# The interface between a minibinder and a bacterial acetyltransferase

The surface considered here, on a probable bacterial acetyltransferase, consists of an alanine-rich helix together with nearby loops and strands. The binder is a largely helical protein of 73 residues. All structures and binding outcomes described are computed, and none has been measured.

Target sequence: MKANRPMPNIPPFLVPNRIESPRLVLRTFRPDDWPSLHEHYSDAESTRFTFRRALSEGDSWYAMANMVGHWHLRGYGPYAVEEKATGNVLGTVGLWYPKDWPEPEIKWALTRRYWGKGYASEAARAVQAMAKEHLPDVSLISFIHAENAASIALALAVGATFEKEMPFRGATWHIYRHPR

Starting binder sequence: MSKELSDEEYIELAKEAYKEGHKEPGLSKKSVKIFEEFLKEQAKTPQGLELIRGVAINAGLIKKEKKEKKEES

The two are predicted to dock like this:
């Protein structure tokens, strides 16, 4: 028996590990994505509505590891967002459903110097289209702190509609439902 | 011609879309002000204007315009 062989086959993820948009590649993480993700997590303004503080290098690494683990636990997860023209990693956009989330969501978290260029909406629309094709029985939300105007505007702009609010982690959060 | 509204008109429609979507229990003045200030900053770039326009279109406050070449999703 081959009981001591390396893991034989891991089932493929439920969604493609790479999708594209006109300017972007959305792909699963590589180890060398870490410094680009740390640029986002170490910026207190970027984490204002998530971690609510700048993350250390160690905590940034754990944040990335959690997203990688999410792919293995759920068969889908957040993508690294790579700009085709430069190869730069702009942040993350993808599917997110930790145990304490009300429903699976499309999340987005781009590094601040890439804000205001339409990248997040472009990536979010690519994820909407991918999920429609590969997860047709899954309805997706975006779960957004009530004061996070940028994320709310993005959700509305990509066609999500407000569904309700609920308390979460000591604040009011909104649920926006993405179109099917 | 595809653009029918000024930047200020797009900002007001996007603000209205936000307020309409949150009528119950209603939005705080702080939340409305935060959203309005965000929209004003977005209006300074073409991509930010496109975001504002998308908000208004998805709320049904303006129609998506037909062009000789439609934007691909």

Each round mutates the best binder so far, called the incumbent, and compares the variant with it.

## The binder's second and third helices

In round 1, mutating Lys30 to Tyr in helix 2 and Leu51 to Val in helix 3 gives a complex predicted to form less readily. Neither the starting binder nor the variant can be placed reliably on the target, so contacts cannot explain the difference.

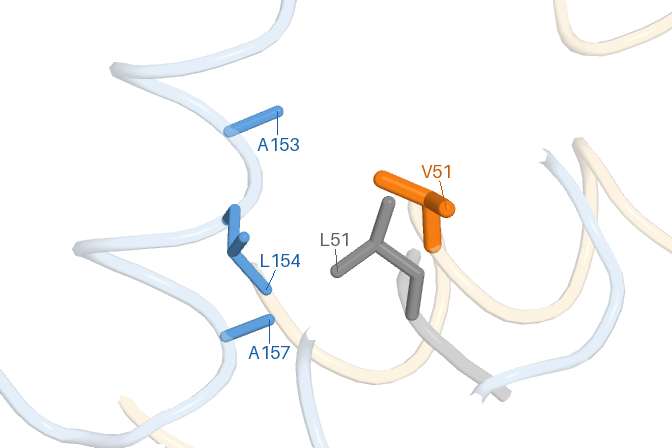
Leu51 to Val near target Ala153, Leu154 and Ala157, with the old side chain gray, the new one orange and target residues blue. Only one of the repeated predictions is pictured each time, with dashes for its possible hydrogen bonds; the description keeps to bonds found in a majority of the models.

Round 2, Phe38 to Met in helix 2 and Asn58 to Ile in helix 3, leaves predicted affinity below the incumbent's. An aromatic ring and a hydrogen-bonding amide are removed, but without a dependable binding geometry neither can be blamed.

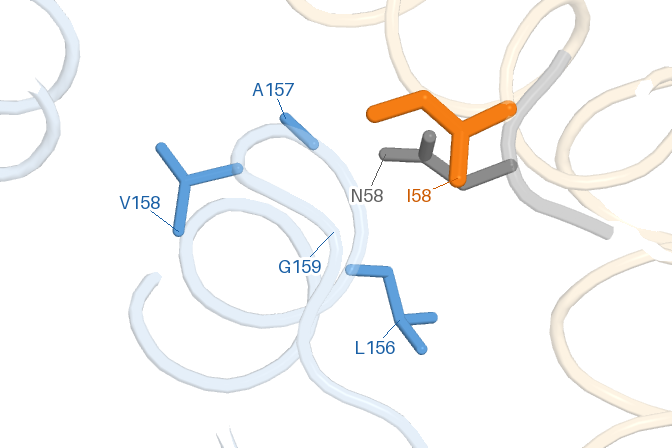
Asn58 to Ile, with target Leu156, Ala157, Val158 and Gly159.

With Phe38 to Leu, Leu51 to Ile and Asn58 to Ser in round 3, modelled binding goes down. Each position keeps its hydrophobic or polar character while changing shape, and the binder's placement remains unsettled.

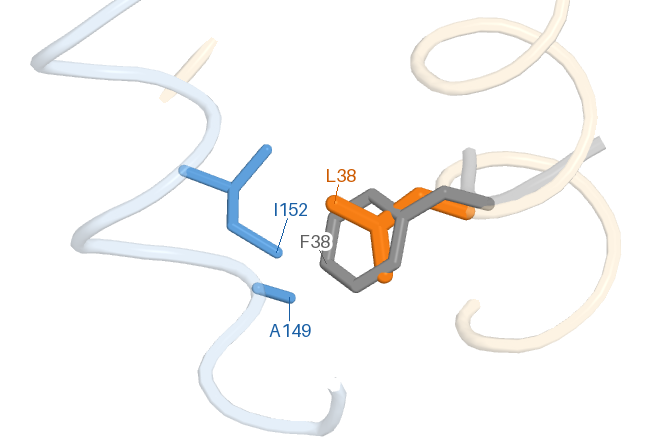
Phe38 to Leu near target Ala149 and Ile152, with the old binder laid onto the new pose.

Were the binder to take on Lys30 to Ala and Leu51 to Met, as in round 4, the expected result would be a loss of binding. A charge disappears and a branched side chain becomes more flexible, again with no trustworthy contacts to interpret.

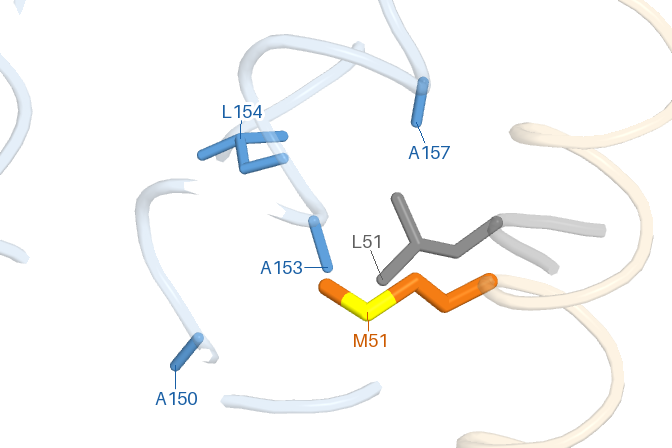
Leu51 to Met, with target Ala150, Ala153, Leu154 and Ala157.

In round 5, Ile34 to His and Leu51 to Ile push predicted binding downward. Histidine brings a polar ring to helix 2, while isoleucine moves the branch at position 51 nearer the backbone. Where either would meet the target is unresolved.

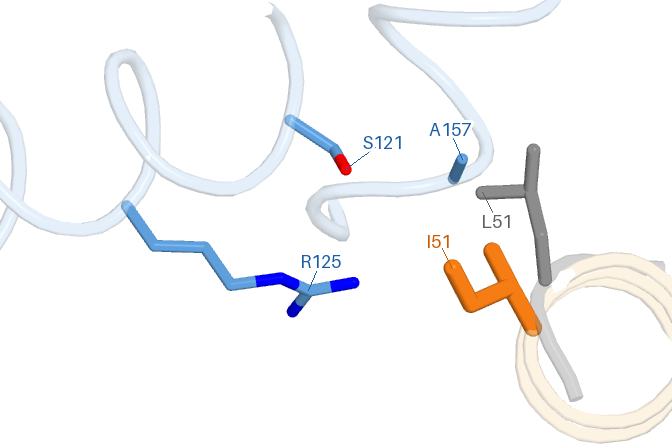
Leu51 to Ile near target Ser121, Arg125 and Ala157, with the old binder laid onto the new pose.

Round 6, Pro25 to Gln, Phe35 to Trp and Phe38 to Ile, seems to hurt computed binding. It removes a constraint from the loop before helix 2 and resizes both phenylalanines of that helix. No definite orientation emerges, and the starting binder remains the incumbent.

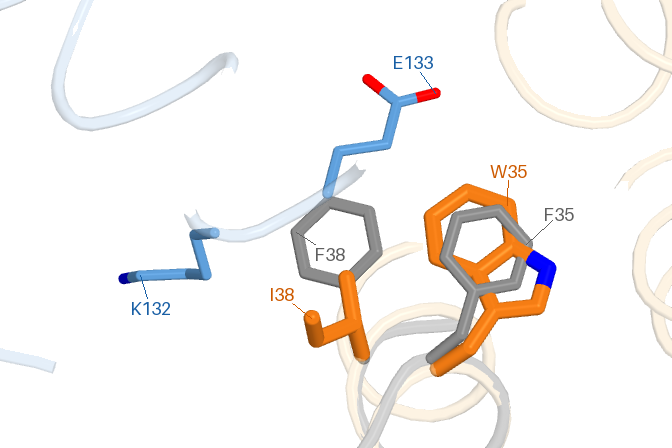
Phe35 to Trp and Phe38 to Ile near target Lys132 and Glu133, with the old binder laid onto the new pose.

## The binder's loop and the adjoining helical face

When round 7 mutates Pro25 to His and Gly54 to Met, the complex is predicted to form more readily, and it now has a defined geometry. In the binder's loop, His25 rests against target Phe162 and hydrogen-bonds to the backbone of target Glu163, which a proline side chain cannot do. In helix 3, Met54 meets target Ala157, supplying a nonpolar side chain where glycine has none and perhaps steadying the helix. Either mutation could be responsible, and both are carried forward.

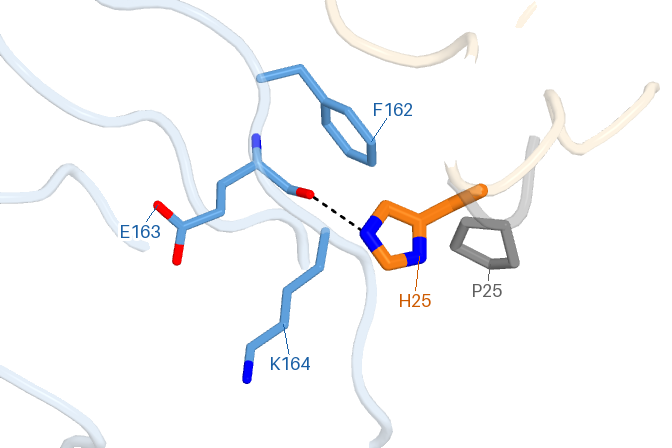
Pro25 to His near target Phe162, Glu163 and Lys164, with the old binder laid onto the new pose.

Round 8, Ala17 to Glu, Phe38 to Tyr and Val55 to Phe, leaves predicted affinity greatly diminished. The incumbent's Phe38 covers target Ala149, Ala150 and Ala153, and its Val55 fits against target Ala153, Leu156 and Ala157; its Ala17, in helix 1, has no persistent target contact. The variant loses its defined placement. An added hydroxyl or a much larger side chain plausibly suits this close, nonpolar fit poorly.

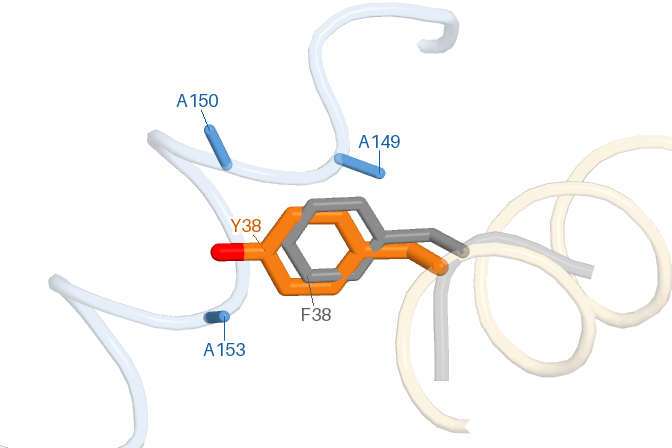
Phe38 to Tyr, with target Ala149, Ala150 and Ala153.

With Gly21 to Trp and His22 to Met in round 9, modelled binding falls. In the incumbent's loop, Gly21 only grazes target Phe162 and His22 has no consistent partner on the target. The variant cannot be positioned with confidence, perhaps because the loop needs glycine's flexibility or lacks room for tryptophan.

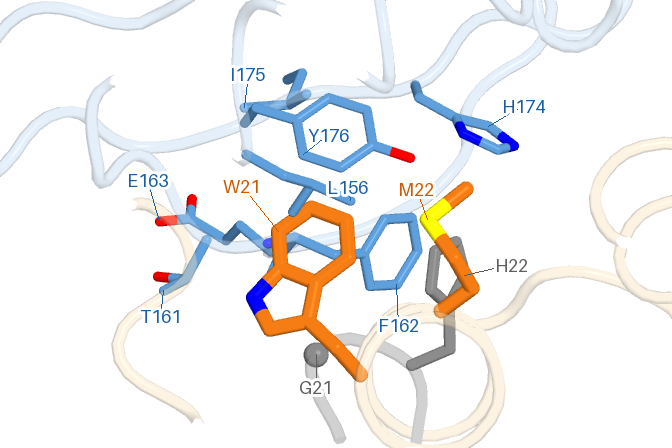
Gly21 to Trp and His22 to Met near target Phe162, His174 and Tyr176, with the variant laid onto the earlier pose.

Adopting His22 to Ala, Phe35 to Leu and Met54 to Arg in round 10 would be expected to weaken binding. Unlike His22, the incumbent's Phe35 and Met54 are engaged, the former with target Ile152, Ala153 and Leu156 and the latter with target Ala157. Leucine may cover that patch less fully, and arginine brings a charge toward a methyl group, although the variant's geometry is too uncertain to confirm either explanation.

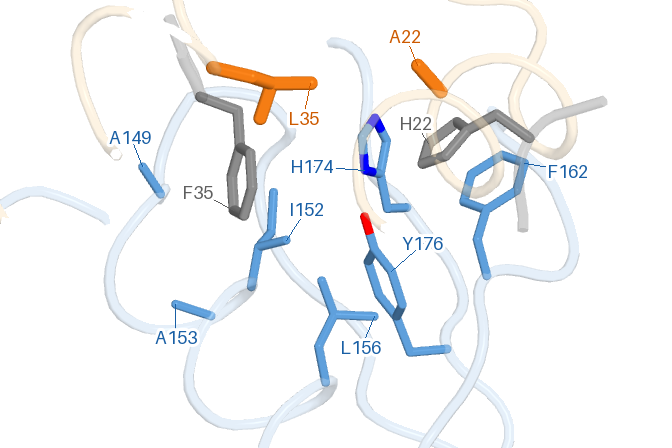
Phe35 to Leu and His22 to Ala near target Ile152, Ala153, Leu156 and Phe162, with the variant laid onto the earlier pose.

In round 11, His25 to Leu, Gln47 to Ser and Val55 to Phe push predicted binding sharply downward, leaving no settled arrangement. Leucine's side chain cannot reproduce the hydrogen bond to target Glu163, and serine shortens a helix 3 residue that merely brushes target Gly116. Val55 to Phe now features in two large losses, which suggests crowding against the target helix without isolating that cause.

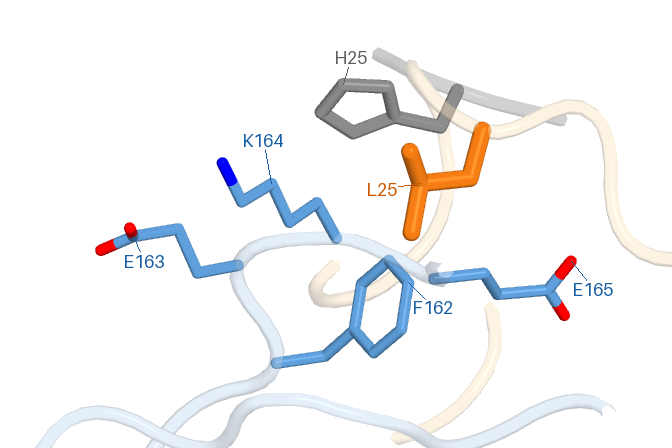
His25 to Leu near target Phe162, Glu163, Lys164 and Glu165, with the variant laid onto the earlier pose.

## The two ends of the target helix

Round 12, Ser31 to Trp, Ile34 to Met and Leu51 to Phe, appears to impair computed binding. In the incumbent, Ser31 of helix 2 lightly touches target Ala146, Glu165 and His174, Ile34 leans on target Glu147, and Leu51 contacts target Ala153. The new aromatic rings may be too bulky for these sites, but the variant has no reliable placement. The round 7 design remains the incumbent.

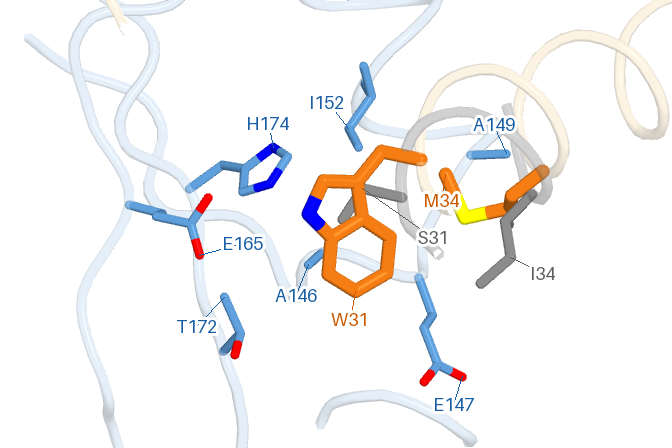
Ser31 to Trp and Ile34 to Met, with target Ala146, Glu147, Glu165 and His174.

If the binder undergoes Met54 to Ala and Ile62 to Val, as in round 13, its complex is predicted to form more readily. Binder Ala54 still meets target Ala157, so a methyl group appears sufficient, and alanine also favors helical structure. In helix 4, Val62 gives up the contact that isoleucine makes with target Gly159. These contacts do not themselves explain the gain. Both mutations enter the incumbent.

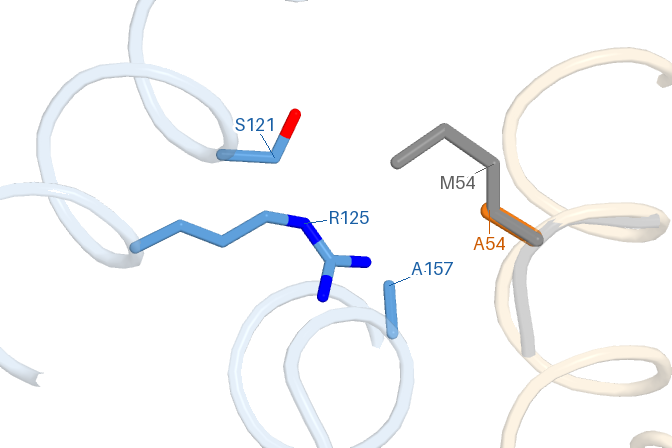
Met54 to Ala, with target Ser121, Arg125 and Ala157.

Round 14, Leu27 to Pro, Ser31 to Leu and Ile34 to Ser, leaves predicted affinity greatly improved. Where binder Ser31 only skims target Ala146, Leu31 packs against both Ala146 and Glu147 in the loop preceding the target helix. Binder position 34 releases target Glu147, and loop position 27 has no lasting target contact before or after.

Elsewhere, binder Asn58 gains contact with target Gly159, while binder His25 loses its packing against target Phe162 and binder Lys30 loses a salt bridge to target Glu147. Leucine may fill a space that serine leaves open without the bulk of tryptophan, and proline may stiffen the binder's loop. Their contributions cannot be separated, and all three mutations are kept.

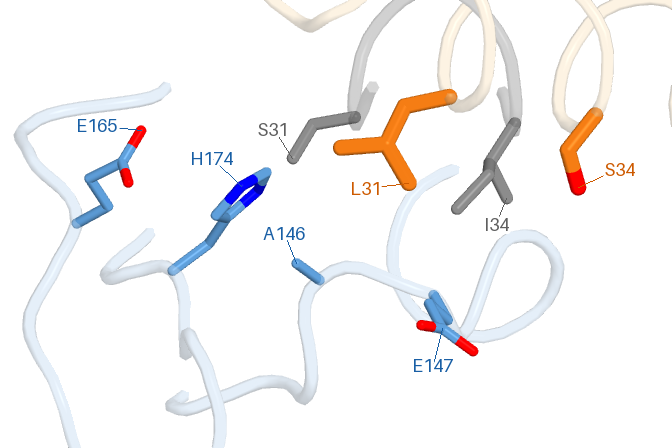
Ser31 to Leu and Ile34 to Ser, with target Ala146, Glu147, Glu165 and His174.

With Leu31 to Ser, Glu37 to Asp and Ala56 to Gly in round 15, modelled binding drops steeply. Serine scarcely reaches target Ala146 and Glu147, consistent with a role for leucine. Binder positions 37 and 56 have no stable target contact in either design, but aspartate and glycine could weaken their helices.

Other contacts shift too. Binder His22 moves from target Phe162 to His174, and binder Phe35 loses target Ile152. Binder Leu51 gains target Ala157, while the hydrogen bond from binder Asn58 moves along the target backbone from Ala157 to Ala160. None of these mutations is retained.

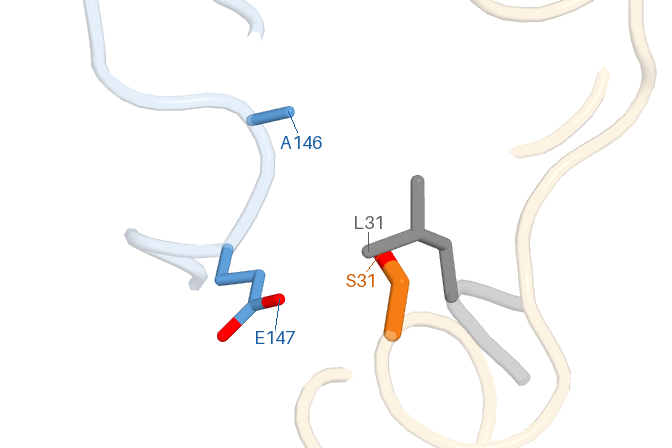
Leu31 to Ser, with target Ala146 and Glu147.

## The interface as a whole

The best design is that of round 14, which has a confidently modelled interface and is predicted to bind far better than the start. Its net mutations are Pro25 to His, Leu27 to Pro, Ser31 to Leu, Ile34 to Ser, Gly54 to Ala and Ile62 to Val.

Final binder sequence: MSKELSDEEYIELAKEAYKEGHKEHGPSKKLVKSFEEFLKEQAKTPQGLELIRAVAINAGLVKKEKKEKKEES

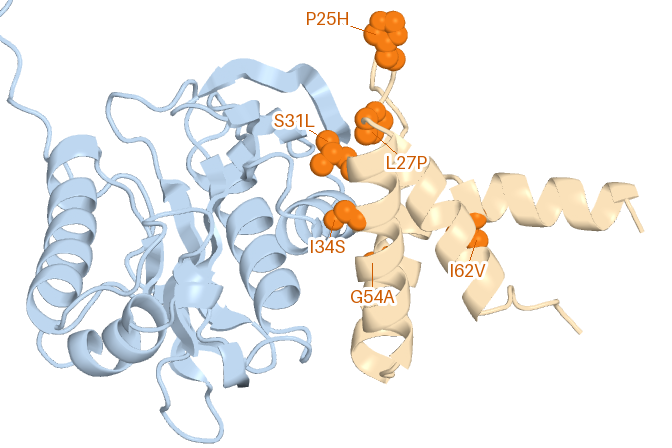
The final complex, with the target pale blue, the binder pale orange and side chains that differ from the start as orange spheres.

The predictions favor a closely fitted nonpolar face over the target helix from Ala149 to Ala157. The binder supplies aromatic rings at Tyr18, Phe35 and Phe38, an aliphatic side chain at Leu51, and compact ones at Ala54 and Val55. Around this core, they favor a medium-sized hydrophobic residue at binder position 31, against target Ala146 and Glu147, and an amide at binder position 58 that hydrogen-bonds to the backbone of target Ala157. Binder His22 on target Phe162 and binder Gln47 on target Gly116 and Lys117 complete the rim.

Because every round combines mutations, what to avoid remains an inference. The predictions disfavor bulky aromatics at binder positions 21, 31, 51 and especially 55, arginine at 54, a return to serine at 31, and the tested replacements of Phe35, Phe38, Leu51 and Asn58.